The target is a GntR family transcriptional regulator from Actinomycetes, possibly a single domain of it.

Target sequence: MARSTLYQLVASELRRTIYSGALGPGDQLPTEAELMLSHQVSRNTVRLALGELVNEGLVTRTPRRGTVVRERRPLLIHPQRELRPQPEETREAFAWAVSQEGRAPSQEIEVSIVHPVEEIASRLELPDEELAVVRRRLRFVDGQPYNTNDSYFPLALVADSEIARPGDITRGANRVLEELGHPQVRVVDDIWARMPTSSETERLQLQSGTPVVVYVRVGYDESDTPVRVAVSVLPADKHLIRYELESR

Starting binder sequence: MKFELSETDDGGYEILLDFDGLNEENLEATVKSLIKLAKEYPKAKDLVKKGIILLVRYFKKEIK

Backbone model:
């Protein structure tokens, strides 16, 4: 005959406290010592209970604040703004969005040429043997890794432009494409979710149980030629994607 | 300057494009290294050839 273990009972009580809102996002849980006293259990039992809550994605360990309820303040992503930026937007879309929330954007960027995998090559409609330039970004908000964005461009299209050079393009790659005579006038967005790879978990410092949203945009120019494939990996607990669509 | 051949997560290859500090002396050394890598990694041969072309094209722009 099976009974709930002590650590499962402690975890259930803490889960209920979080669900009720008595401990909200960003709040510190009681210390291990406080939990030992309040539940009259061993330190190992407390650690197992907290481990279960970490595994469920309800709490996270921090170096300075102990165990806290996981933050749920996602960065708002507006896919339509990238295609139609407002006049006051003087920066690339990610940097703008983060700055509008009063937070500090940064990134690590590497630029390479590659034989793209079939998925990318087919989306770009690249002839066989043709290469792409890939601009790989690991993006940060207030020093925390937030997402990745890998943008692929046909090499033949961009070889002599800033897109094929190292470093950030402050005005954004879409503006450079426009200057080359290839403004993006139509996009196709494919959006799905999956569990992260081990590489993504490491690079994005993901907590256990955090799914990612994969967001792939193909941009087409006025001739209906694909000119960019952007692949973003967005931790699901840190991003909200908003579309604002009108019927007219 | 980093014109480095690396393996991607999916088992393919890419060449990092970093022109910082490019001059005539390191251009020659880099091209020689890339030719050696093309022989060592046949699957990356076309990629390396295109990388060399881009490196030389960039250098020509810099000396004008």

All structures here are computed rather than measured, so every effect on binding is a prediction.

## Variant 1: K61E

The edit K61E reverses the charge of the binder's Lys61, which sits in its second helix near the like-charged target Arg165. Predicted binding moves neither up nor down, and the starting design remains the current lead. Glu61 forms a salt bridge with Arg165, but the binder's Phe19 loses contact with that arginine and its Asp9 loses a hydrogen bond to target Ser199. These losses may offset the better charge pairing.

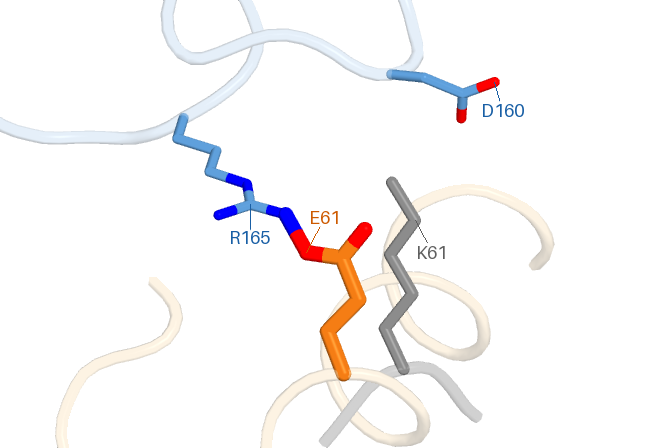
K61E beside target Asp160 and Arg165, with the old side chain gray, the new one orange and target residues blue. In every panel, a dashed line is a polar contact in that particular model; the text goes by what most predictions agree on, which may be fewer bonds.

## Variant 2: D46K

In the same helix, D46K replaces an aspartate that only grazes target His115, Glu129 and Leu131. The model finds the edit neutral for binding, and it is not kept. Lys46 lies against Glu129 and hydrogen-bonds to its backbone, but the same binder Asp9 and Phe19 contacts disappear, perhaps cancelling the gain.

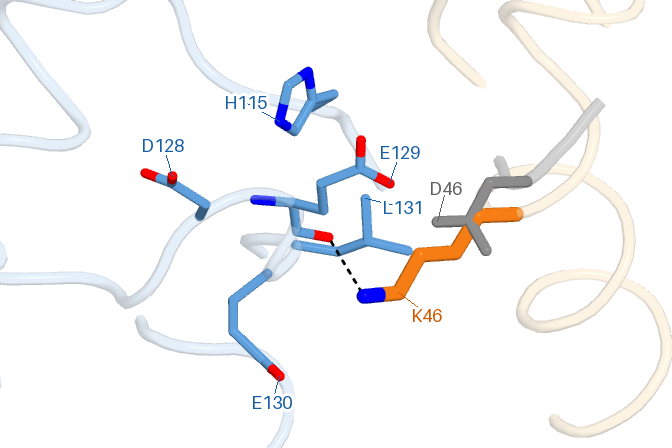
D46K with target His115 and the stretch from Asp128 to Leu131.

## Variant 3: L47F

The binder's Leu47 rests on a nonpolar patch formed by target Ile113, Val114 and Leu131, and L47F makes it aromatic. The variant is predicted to be a worse binder and is dropped. No reliable pose emerges, but a rigid ring may fit this patch poorly despite being hydrophobic.

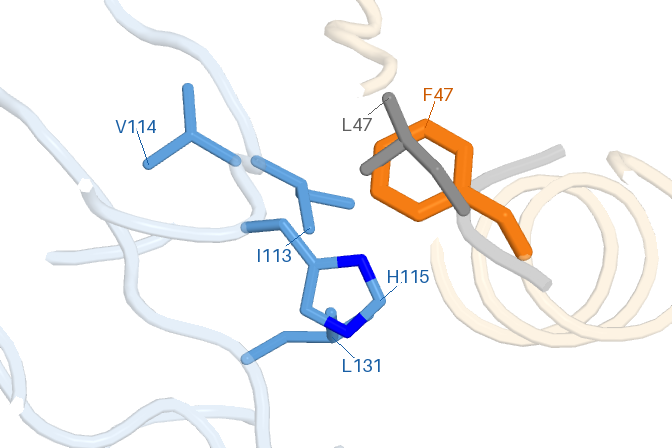
L47F with target Ile113, Val114, His115 and Leu131.

## Variant 4: E14N, D46H and R57H

Glu14, on the binder's second strand, hydrogen-bonds to target Ser112, contacts Val114 and forms a salt bridge with Arg136. It changes through E14N, alongside D46H at the interface edge and R57H, which replaces the helical partner of target Asp160. The predicted hold on the target loosens greatly, and the edits are discarded. The model cannot place this binder with confidence. Removing the charges behind both salt bridges is a plausible cause, though no edit is isolated.

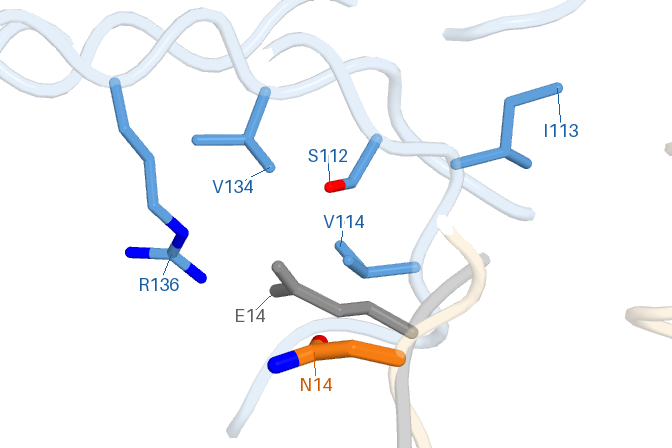
E14N with target Ser112, Ile113, Val114, Val134 and Arg136.

## Variant 5: K61R

K61R keeps a positive charge at binder position 61, where lysine faces target Arg165. No net effect on binding is predicted, so the current lead stands. Arg61 hydrogen-bonds to the backbone of target Asp160 but remains near Arg165. With lysine, glutamate and arginine faring alike, this position appears tolerant in the starting design.

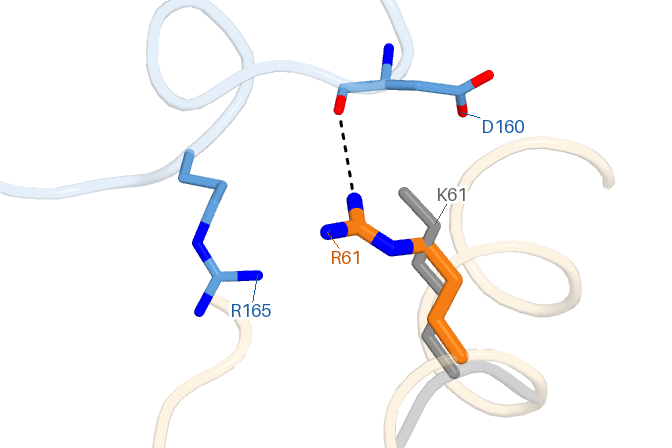
K61R with target Asp160 and Arg165.

## Variant 6: Y13F, L47M and G51A

Y13F alters a binder strand residue that skims target Val114 and His115. In the helix, L47M changes the leucine on the nonpolar patch, and G51A adds a methyl group at the fringe of target Ile113. Together they shift predicted binding favorably, and this variant becomes the current lead.

Phe13 lies against target His115 and forms backbone hydrogen bonds with it, extending the pairing between binder and target strands. Met47 retains the leucine's contacts and adds His115, while Ala51 still scarcely reaches Ile113. Binder Leu17, Leu54 and Lys61 gain contact with target Pro166, Ala164 and Arg165, respectively, although the Arg57 salt bridge, the Asp9 hydrogen bond and Phe19's contact with Arg165 are lost. Flexible methionine may let the binder settle more closely, but the credit cannot be divided.

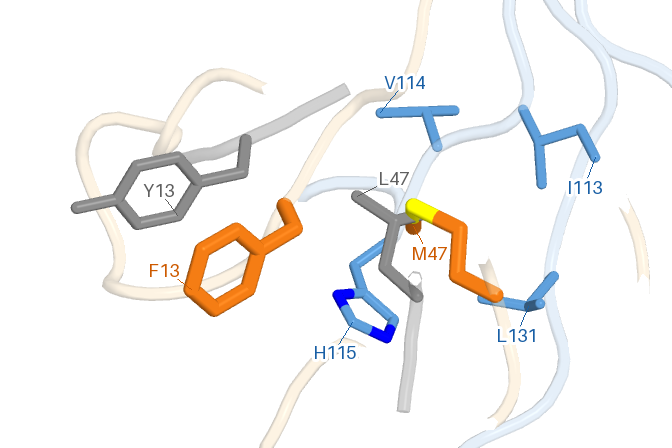
L47M and Y13F with target Ile113, Val114, His115 and Leu131.

## Variant 7: K43T

K43T shortens a lysine in the binder's second helix that only brushes target His115. Computed binding falls sharply, and Lys43 is retained. Thr43 makes no persistent target contact, and the binder's Phe13 loses both its packing and its hydrogen bonds with His115. The lysine may support that pairing indirectly, or the β-branched threonine may disturb the helix.

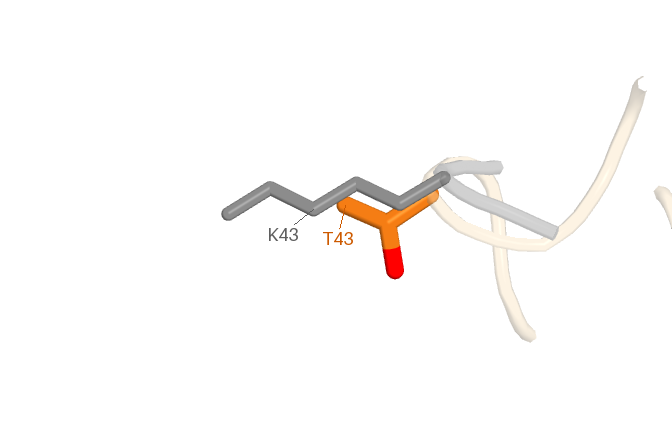
K43T, with no target residue close enough to be drawn.

## Variant 8: K50Q and A51E

K50Q replaces a binder lysine that now lies against target Leu155, and A51E puts a charge where alanine borders target Ile113. The pair is predicted to be strongly destabilizing for binding and is rejected. No dependable pose is available. Burying a carboxylate beside Ile113 would be costly, though the loss of lysine's long aliphatic stem could also matter.

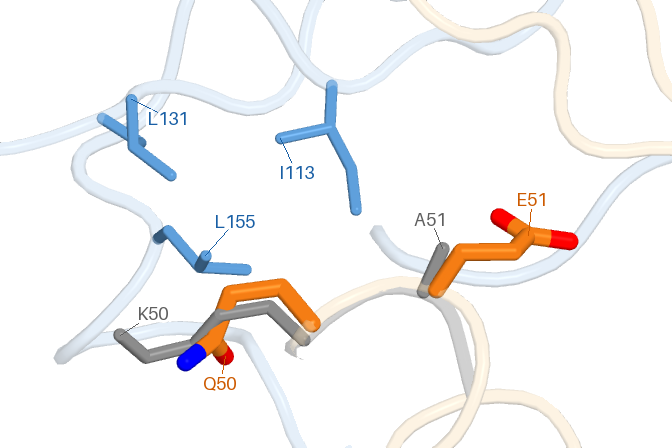
K50Q and A51E with target Ile113, Leu131 and Leu155.

## Variant 9: D10W, I15M and M47W

D10W changes a binder loop residue touching target Val117, I15M a strand residue paired with target Ile113, and M47W the methionine on the nonpolar patch. The model suggests a far worse binder, and none of the edits is kept. The pose is uncertain. Crowding by Trp47 would agree with the result for phenylalanine there, but either other edit may contribute.

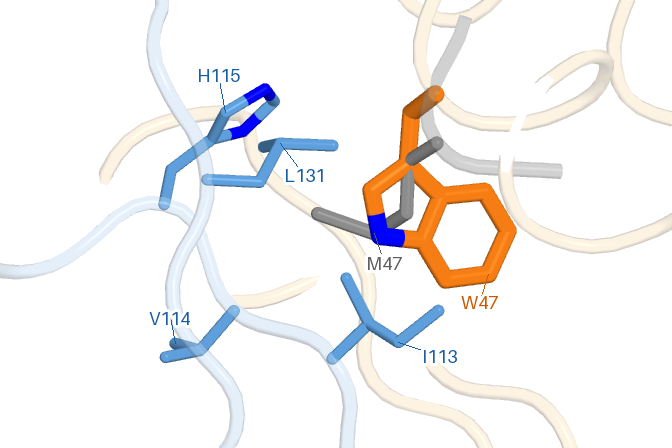
M47W, laid onto the earlier design's pose, with target Ile113, Val114, His115 and Leu131.

## Variant 10: M47S

M47S alone substitutes a small polar side chain for the binder methionine spanning target Ile113, Val114, His115 and Leu131. The predicted hold slackens greatly, so Met47 stays. Again there is no trustworthy pose. Serine probably leaves the patch uncovered, which suggests that this position needs nonpolar bulk as well as a compliant shape.

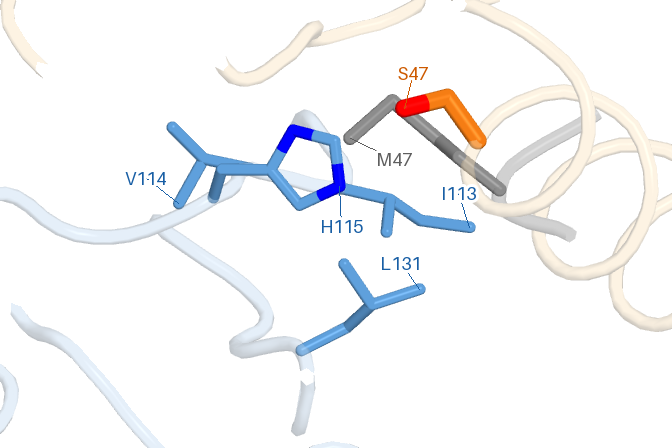
M47S, laid onto the earlier design's pose, with target Ile113, Val114, His115 and Leu131.

## Variant 11: F13Y

F13Y restores the original tyrosine at binder position 13, where phenylalanine packs and pairs with target His115. What follows is an enhancement of predicted binding, and the variant becomes the current lead. Tyr13 makes the same contacts, so they do not explain the gain. The His115 pairing evidently does not require phenylalanine, which points to L47M, G51A or both as the source of the earlier improvement.

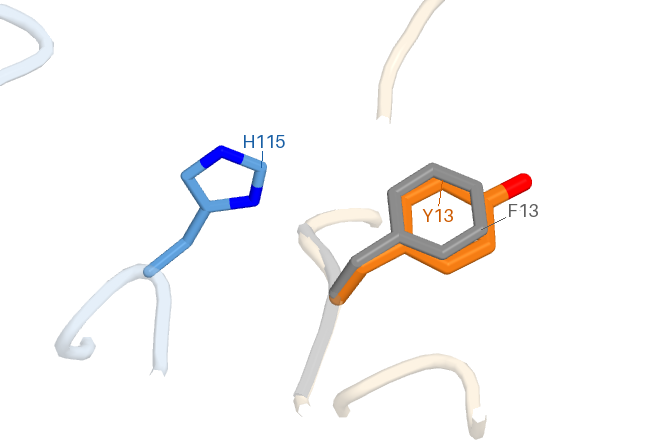
F13Y with target His115.

## Variant 12: L17M and K61E

The binder's Leu17 pairs through its backbone with target Val111 and contacts Val111, Ser112, Ile113 and Pro166. L17M is combined with K61E, at the lysine now resting against target Arg165. Placed in the current lead, the edits improve computed binding, and both are carried forward.

Met17 keeps the backbone hydrogen bond but packs only against Ser112 and Ile113, while Glu61 turns repulsion from Arg165 into a salt bridge. That bridge is a plausible benefit, yet K61E was neutral in the starting design, so the gain may depend on Met17 or on the edits adopted since.

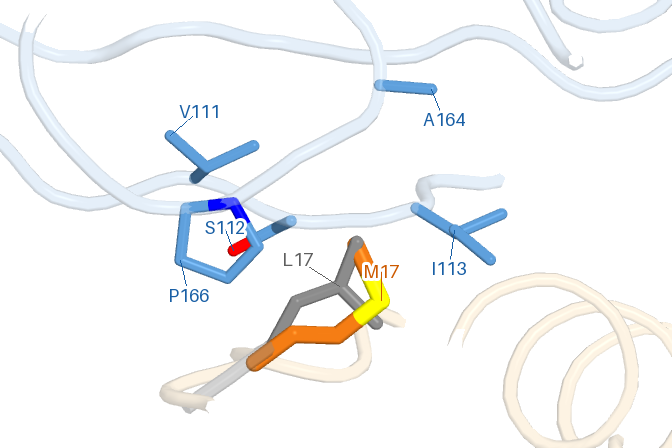
L17M with target Val111, Ser112, Ile113, Ala164 and Pro166.

## Variant 13: I15L

I15L moves the branch point of the binder's Ile15, which contacts target Ile113 through both backbone and side chain. Modelled binding neither rises nor falls, and the current lead is unchanged. Leu15 keeps the backbone hydrogen bond but loses the packing, while binder Arg57 gains a hydrogen bond to the backbone of target Ala159. The strand pairing may matter more here than the exact side-chain shape.

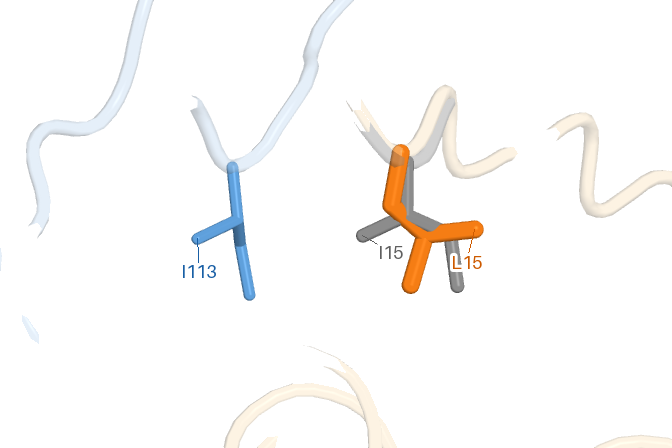
I15L with target Ile113.

## Variant 14: I63V

I63V trims an isoleucine near the binder's C-terminus that has no lasting contact with the target. The edit is predicted to be neutral and is not adopted. Val63 also stays clear of the interface, which probably accounts for the result.

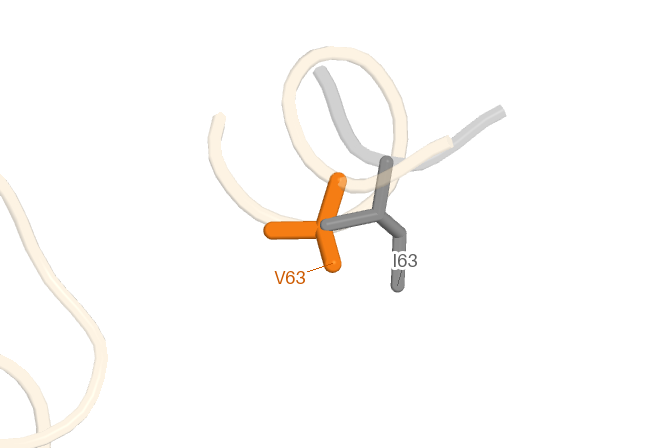
I63V, with no target residue near enough to be drawn.

## Variant 15: I15L and L16F

I15L returns opposite target Ile113, now with L16F, which enlarges the neighboring binder residue lying against target Glu110. The model indicates a neutral change, and neither edit is kept. Leu15 again retains only its backbone bond, and Phe16 contacts Glu110 as leucine did. The ring seems to be accommodated without finding additional surface.

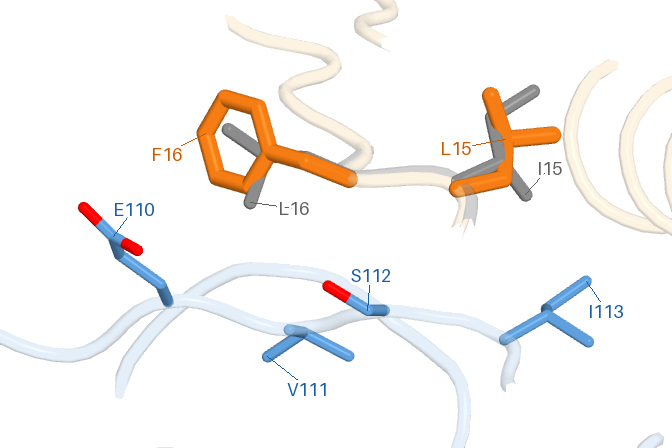
I15L and L16F with target Glu110, Val111, Ser112 and Ile113.

## Variant 16: Y13F and R57K

Y13F removes the hydroxyl from the binder tyrosine paired with target His115, and R57K replaces the arginine that now bridges to target Asp160 again. The predicted hold loosens, and both edits are rejected. Phe13 preserves the His115 contacts and Lys57 the salt bridge, so the contacts offer no explanation. The result agrees with the earlier preference for Tyr13, leaving the effect of R57K unresolved.

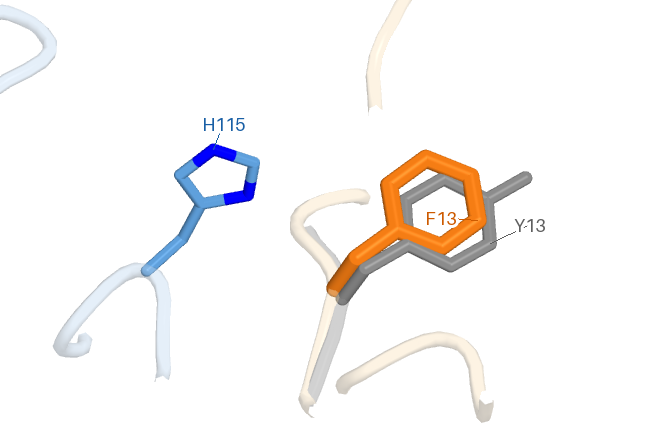
Y13F with target His115.

## The final design and what the target favors

The best design overall is variant 12, which differs from the start by L17M, L47M, G51A and K61E. It is predicted to bind far better than the starting design, and its interface is modelled with confidence.

Final binder sequence: MKFELSETDDGGYEILMDFDGLNEENLEATVKSLIKLAKEYPKAKDMVKKAIILLVRYFKEEIK

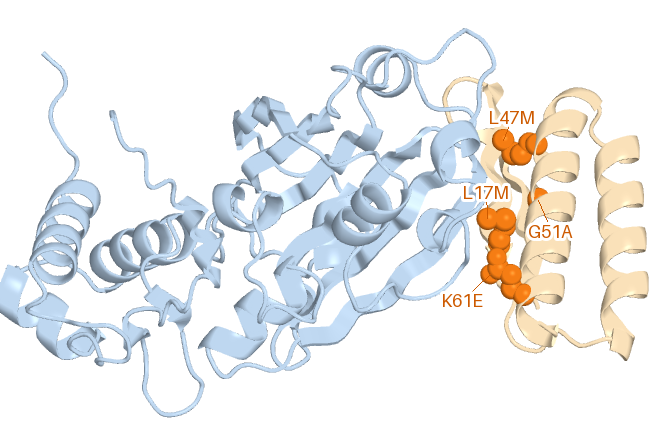
The final complex, with the target pale blue, the binder pale orange and the side chains that differ from the start as orange spheres.

The predictions favor a binder strand whose backbone at positions 13, 15 and 17 pairs with target His115, Ile113 and Val111. Tyrosine is preferred to phenylalanine at 13, isoleucine and leucine both serve at 15, and the best design has methionine at 17. Between them, binder Glu14 supplies an acidic partner for target Arg136.

On the binder's helix, the model favors a flexible, medium-sized nonpolar residue such as Met47 over target Ile113, Val114 and Leu131. Nearby, the best design has a small Ala51, with Lys50 and Leu54 covering target Leu155, Ala159 and Ala164. Binder Arg57 and Glu61 complement target Asp160 and Arg165, and Tyr58 lies against the latter, although charge matching at 61 brings no predicted gain alone in the starting design.

The predictions argue against aromatic or small polar residues at binder position 47, and against threonine in place of Lys43, despite that lysine's marginal contact. Less certainly, since these edits were tested only in combination, they discourage an acid at 51 and the removal of charge at 14, 50 and 57.